Shaping a minibinder for a MaoC-like protein

How can one small protein cover a surface where greasy side chains lie among hydroxyls, charges and exposed backbone? That is the problem posed by this site on a MaoC-like domain-containing protein from Geodermatophilaceae. Burying hydrocarbon generally pays, but a polar group stripped of water needs a new partner.

Target sequence: MPAATVVTGVEETQALAGRTLGTSSWVEVGAERVDRFCAATGTHPPVGPAGPTVPGLLVLSLTTTLMPELLESRGFALSVNYGCDSVRFPAEMPVGGRVRCTATVDAVGVVPGGVQLALTLVFEADGQAEPACVASTVVRRYL

Starting binder, 63 residues: STIKFSKAQLLFYINIYKTLFFKPKKLSPKEQKILEEIAKEYEEQAKEQGFDGIKFKPSSLAQ

Backbone model:
Amino acid sequence: MPAATVVTGVEETQALAGRTLGTSSWVEVGAERVDRFCAATGTHPPVGPAGPTVPGLLVLSLTTTLMPELLESRGFALSVNYGCDSVRFPAEMPVGGRVRCTATVDAVGVVPGGVQLALTLVFEADGQAEPACVASTVVRRYL
Amino acid sequence: STIKFSKAQLLFYINIYKTLFFKPKKLSPKEQKILEEIAKEYEEQAKEQGFDGIKFKPSSLAQ
């Protein structure tokens, strides 16, 4: 598995603008994870023509699992998931399927106390032509 | 298909996932203050969009 891109401090982080960071390892999204997510969010698992599918918002939430494989930031006291500007779910993926993430740093800006990164995340489902999720996310790193 | 969500809604679902599957991060006083301010911002945004009573745990906002 490729090593994460490592950056230290504001200037190295700014240099990421426009870069594709790579693609994560695969993660399997089984029924237990889907059921726990749906119970906690008060939702029901979707059902497609070939059986149960993974909620799109669960796929988006795998950002927390997969982004550390792609980007390691050093020289900051705190990193924060600051939001998500948009999200699309082009195709549903089956429960039990595998998903991986490719991340591109669209922009890096200076904010009070740190930096802000805008990222495009593409969540590819194994064996599927269209991605399970495409998201524009925002992360802040505070000194 | 495209589904429209507010930033607060999307962050809420991600934070629920973190609460379910990750140990809470231990926060310094500085980190706690920063995350509390951010959590208040998102709780207010959520309330404006009809999600009254939603709370964000500061430790869940950290990566």

The binder's first helix spans the target's helices and strands, while its second helix and tail meet the strands. All structures and binding outcomes here are computed predictions, not measurements. Each variant is built on the best design so far, the incumbent, and compared with it. Substitutions always refer to the binder.

1. What does K7E+L20E+K30R do? Binder K7 forms a salt bridge with target D85, L20 meets target R36 and A40, and K30 has no steady partner. The variant ranks lower, with no reliable placement on the target. Repulsion between the new E7 and target D85 is a plausible cause, though the substitutions cannot be separated.

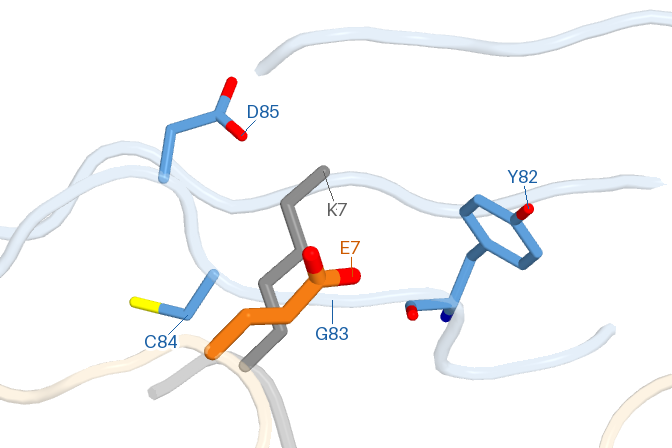
K7E near target Y82, C84 and D85, with the old side chain gray, the new one orange and target residues blue. Only one of the repeated predictions is pictured each time, with dashes for its possible hydrogen bonds; some don't hold up in repeat predictions, and the text doesn't count them.

2. How does Y13I+K18M+L35V fare? Y13 rests against target F37, T41 and L57, L35 against target L78 and V80, and K18 makes no consistent contact. This combination comes out behind in the prediction. Its position on the target is too uncertain for contacts to explain why.

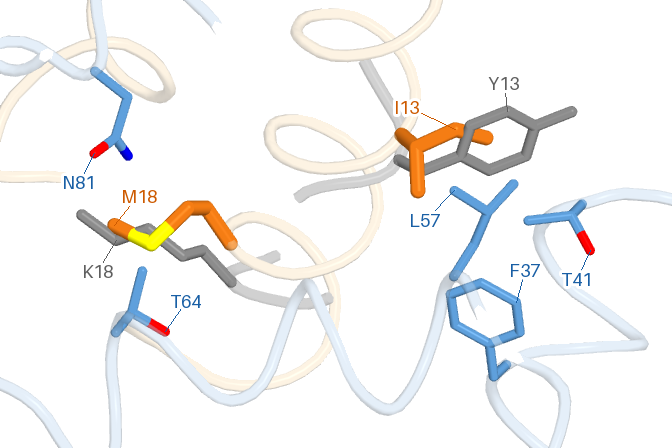
Y13I and K18M with target F37, T41, L57, T64 and N81.

3. What about F22H, in the loop after the first helix, where phenylalanine lies against target T64 and T65? It ranks far higher and becomes the incumbent. Histidine still packs against T64 and now hydrogen-bonds to both threonines, suggesting that their hydroxyls prefer a polar ring. The gain comes despite losses elsewhere, including binder E41's hydrogen bond to target Y82.

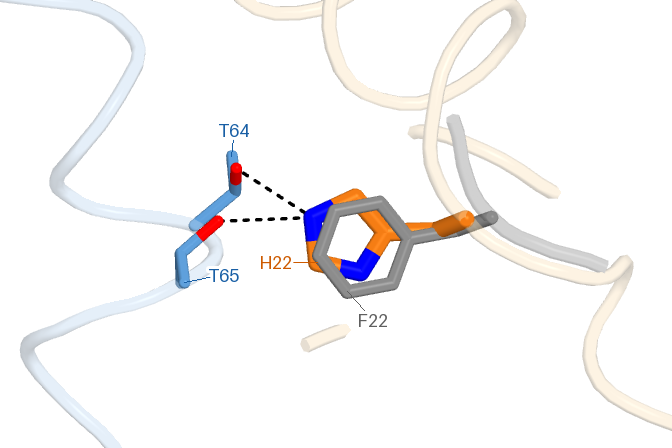
F22H beside target T64 and T65.

4. What happens with Y17N? This first-helix tyrosine hydrogen-bonds to target R33 and nestles among target F37, L58, S61 and L62. The substitution is computed to be strongly unfavorable. Asparagine bonds to the S61 backbone but keeps none of the ring's packing, probably because it is too small to fill the space.

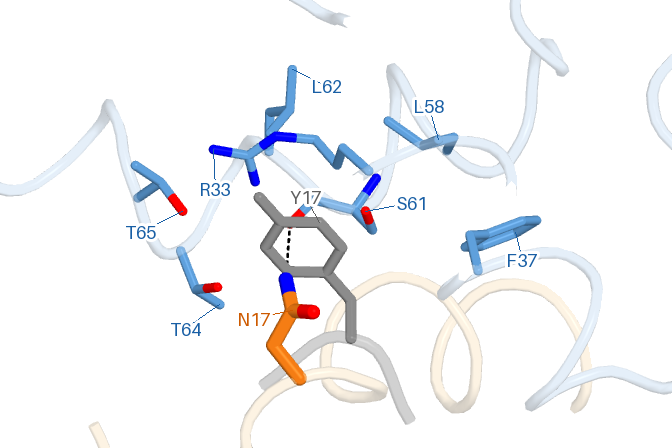
Y17N among target R33, F37, L58, S61 and L62.

5. How does the first helix take I16Y, where isoleucine touches target T41? The variant falls far behind in the prediction, and no dependable bound arrangement emerges. Tyrosine may be too bulky to sit against this target helix.

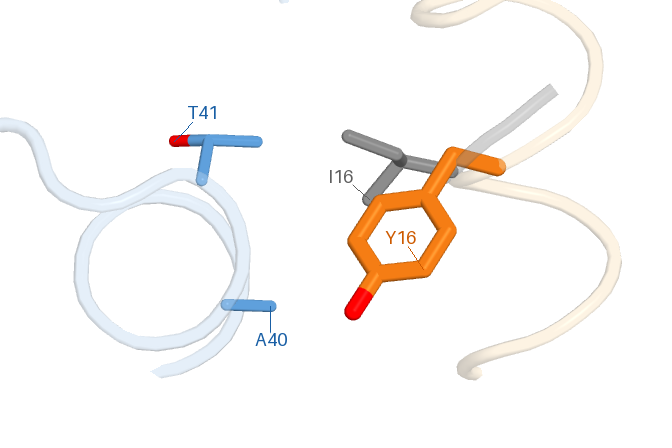
I16Y next to target A40 and T41.

6. Where does Y17F+H22F+E31A land? Y17 hydrogen-bonds to target R33 and H22 to target T64 and T65, while E31 leans on target L78. It ranks far lower and cannot be placed with confidence. Neither phenylalanine can make those hydrogen bonds, and undoing the earlier gain at position 22 probably contributes.

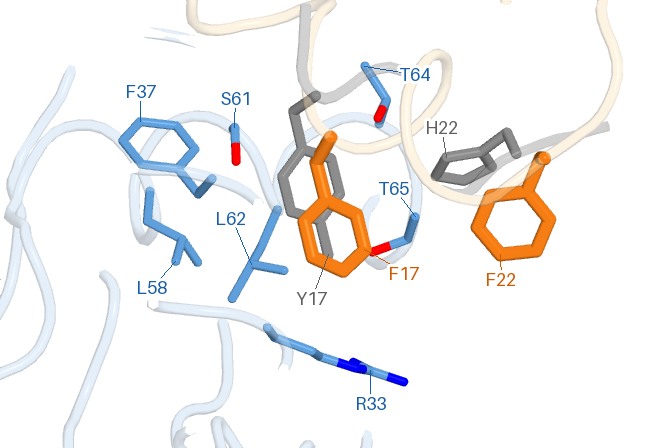
Y17F and H22F with target R33, F37, S61, T64 and T65.

7. What comes of Q45K, at a second-helix position with no steady target contact? It comes out ahead in the prediction and is carried forward. The lysine finds no partner either, but binder L11 regains contact with target N81, and E41 its hydrogen bond to target Y82. The effect may be indirect, through charge or helix positioning.

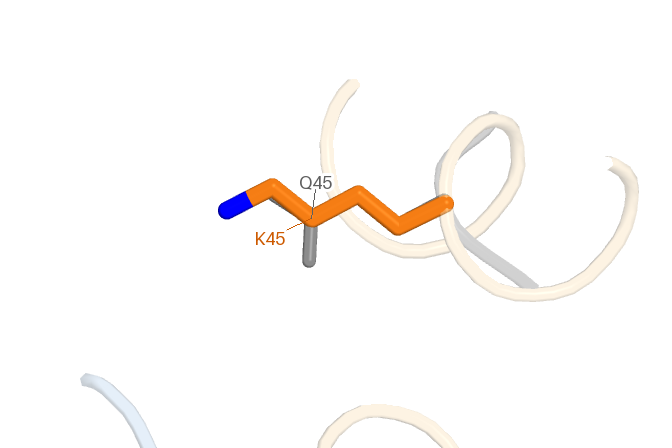
Q45K, with no target residue near enough to be drawn.

8. How does L10M compare, given that leucine sits against target L60, C84, S86 and V87? The substitution is computed to be unfavorable. Methionine touches the same residues, and binder F5 even picks up target F89, so the contacts do not explain the loss. Perhaps the more flexible side chain costs more to hold still.

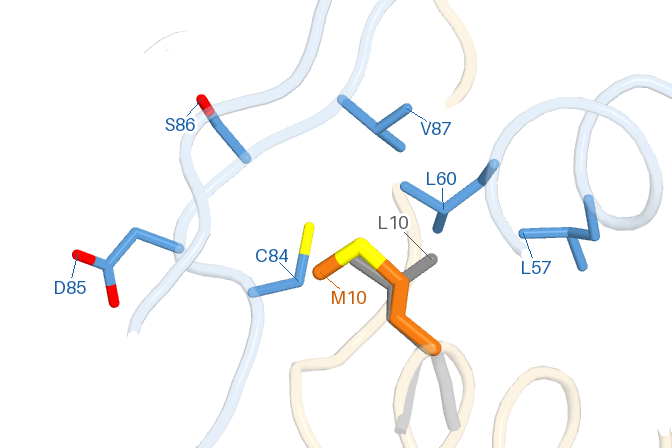
L10M among target L60, C84, S86 and V87.

9. What is the effect of F5Y+Y13A+Q49D? F5 touches target L57, Y13 covers target F37, T41 and L57, and Q49 has no regular partner. The variant ranks higher, and all three substitutions stay. Y5 reaches target F89 as well as L57, while A13 keeps L57 and a backbone hydrogen bond to target S61. A large ring at position 13 seems dispensable, though no single substitution can take the credit.

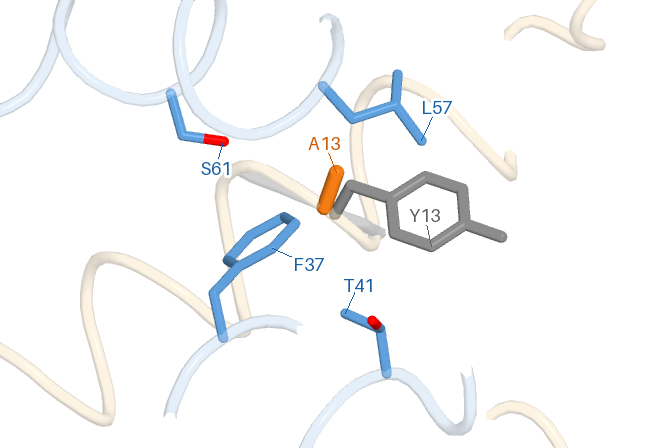
Y13A facing target F37, T41, L57 and S61.

10. And N15L, replacing a first-helix asparagine that lacks a steady target contact? It comes out far behind in the prediction. Leucine only grazes target N81, while binder I14 loses target S61 and K18 loses target T64. The added hydrocarbon may shift the helix without finding a place to bury itself.

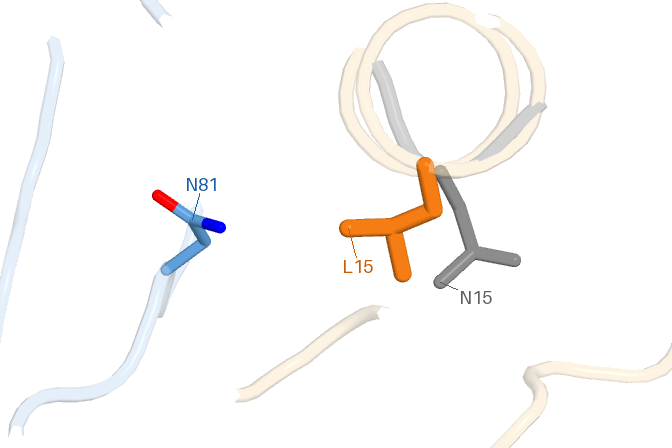
N15L near target N81.

11. How does Y42L+E48K+F51D turn out? Of the old residues only Y42 steadily engages the target, through a hydrogen bond to the backbone of target Y82. The set is computed to be favorable and becomes the incumbent. L42 now packs against Y82, while binder L10 gains target S86 and L11 gains target G83. Packing may compensate for the lost bond, but the two new charges could also matter.

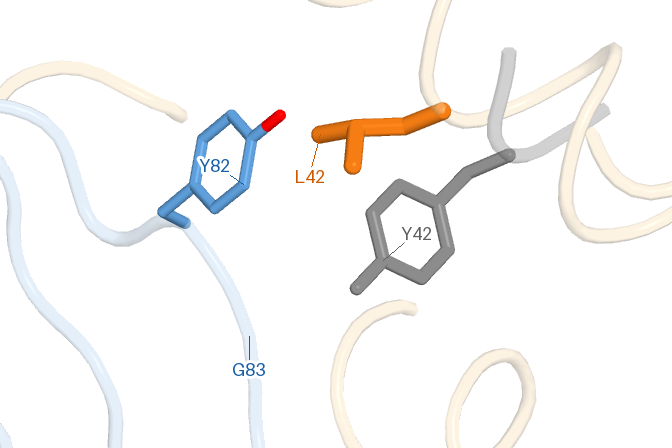
Y42L beside target Y82 and G83.

12. What follows from L10M+F21L+E41R? L10 sits by target L60 and V87, F21 lies against target R33 and R36, and E41 hydrogen-bonds to target Y82. The variant ranks far lower. M10 keeps its contacts, but L21 merely brushes target R36 and T65, and R41 has no steady partner. Losing the ring's packing and the hydrogen bond probably adds to the penalty seen for L10M alone.

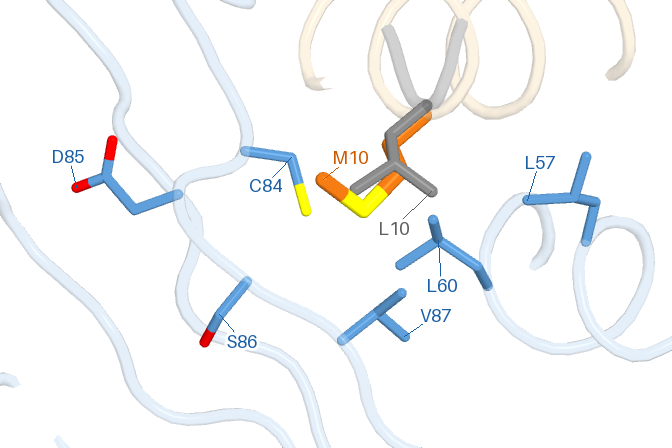
L10M with target L57, L60, C84 and V87.

13. What does the prediction make of A13Y+I16L+S59P? A13 meets target L57 and S61, I16 touches target T41, and S59 in the tail has no consistent contact. The variant comes out behind. The restored tyrosine reaches T41, L16 moves to target A40, and binder Y5 loses target F89. Crowding along the first helix is one possibility, and a tail stiffened by proline is another.

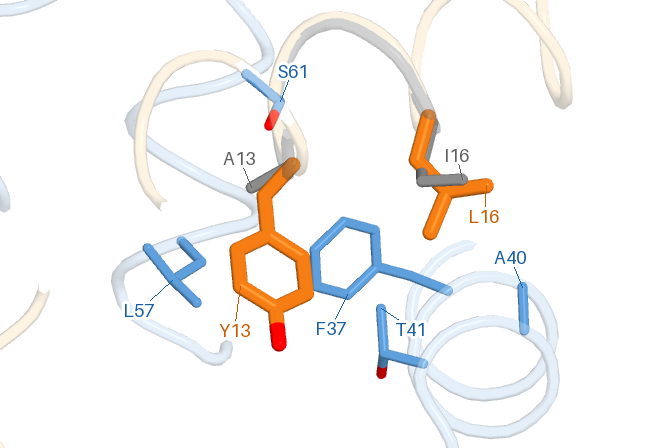
A13Y and I16L with target A40, T41, L57 and S61.

14. How about Y17F+H22F+L61F? Y17 hydrogen-bonds to target R33, H22 to target T64, and the backbone of binder L61 to that of target N81. This set is computed to be strongly unfavorable, leaving the binder's placement unresolved. It shares its first two substitutions with variant 6, so their missing polar groups are the likeliest suspects.

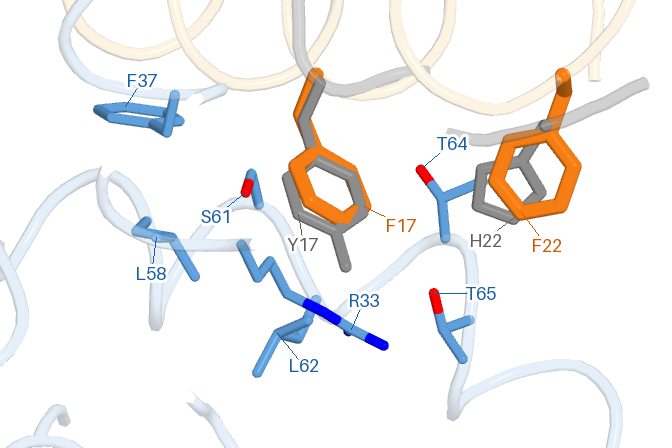
Y17F and H22F near target R33, L58, L62, T64 and T65.

15. Where does L11V+Y17S+F21Y rank? L11 lies along target N81, Y82 and G83, Y17 sits between the target helices, and F21 covers target R33 and R36. It ranks far lower. S17 hydrogen-bonds to target S61 and T64, and Y21 shifts toward target S61 and L62, but binder K7 loses its salt bridge. As with Y17N, new hydrogen bonds apparently cannot replace the ring's broad packing.

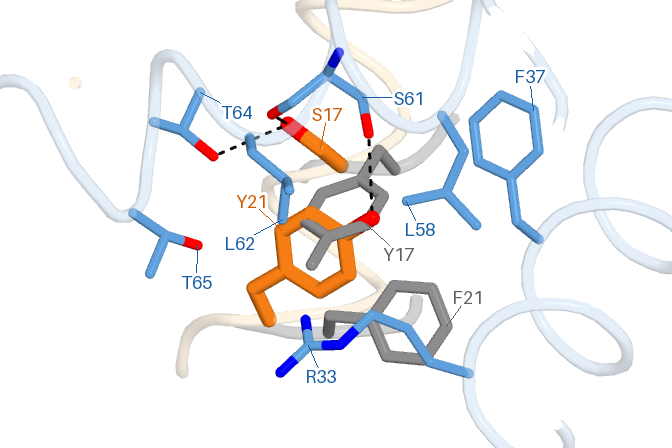
Y17S and F21Y among target R33, F37, S61, L62 and T64.

16. What does L20I+E41A+L61A bring? L20 meets target R36 and A40, E41 bonds to target Y82, and binder L61 pairs with the backbone of target N81. The variant comes out far behind in the prediction, without a trustworthy bound structure. Alanine cannot keep E41's hydrogen bond, and isoleucine's branching may suit the helix poorly, but the cause remains uncertain.

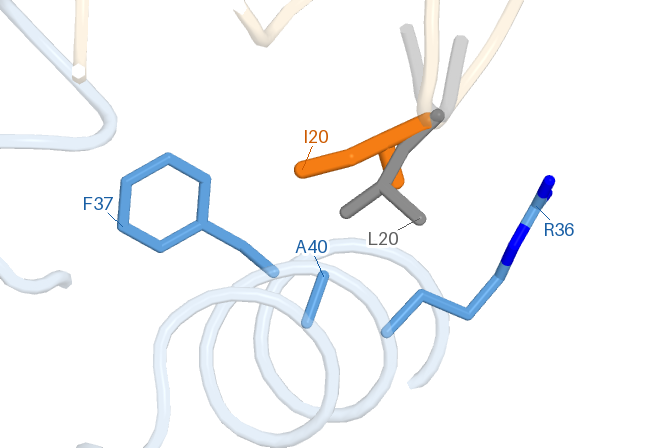
L20I beside target R36, F37 and A40.

The best design is variant 11, which ranks far higher than the start and has a confidently predicted interface. It carries F5Y+Y13A+F22H+Y42L+Q45K+E48K+Q49D+F51D.

Final sequence: STIKYSKAQLLFAINIYKTLFHKPKKLSPKEQKILEEIAKELEEKAKKDGDDGIKFKPSSLAQ

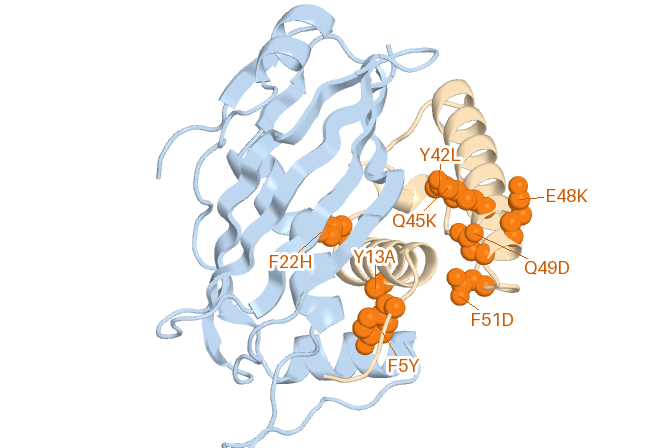
The final complex, with the target pale blue, the binder pale orange and side chains that differ from the start as orange spheres.

What does this target want from a binder? The predictions favor a first helix that pairs broad packing with well-placed polar groups. The clearest evidence supports tyrosine at binder position 17, filling the space by target R33 and F37, and histidine at 22 in the following loop, bonding to target T64. Single substitutions also favor leucine over methionine at 10, isoleucine over tyrosine at 16, asparagine over leucine at 15 and, away from the interface, lysine over glutamine at 45.

With less direct support, the models favor a positive charge at binder position 7 facing target D85, a ring at 21 against the target arginines, and glutamate at 41 for target Y82. Hydrophobic side chains at 34, 35, 38 and 42 cover the target strand, while the tail pairs with its backbone. The predictions argue against shrinking position 17, making 15 or 22 greasy, and adding bulk at 16.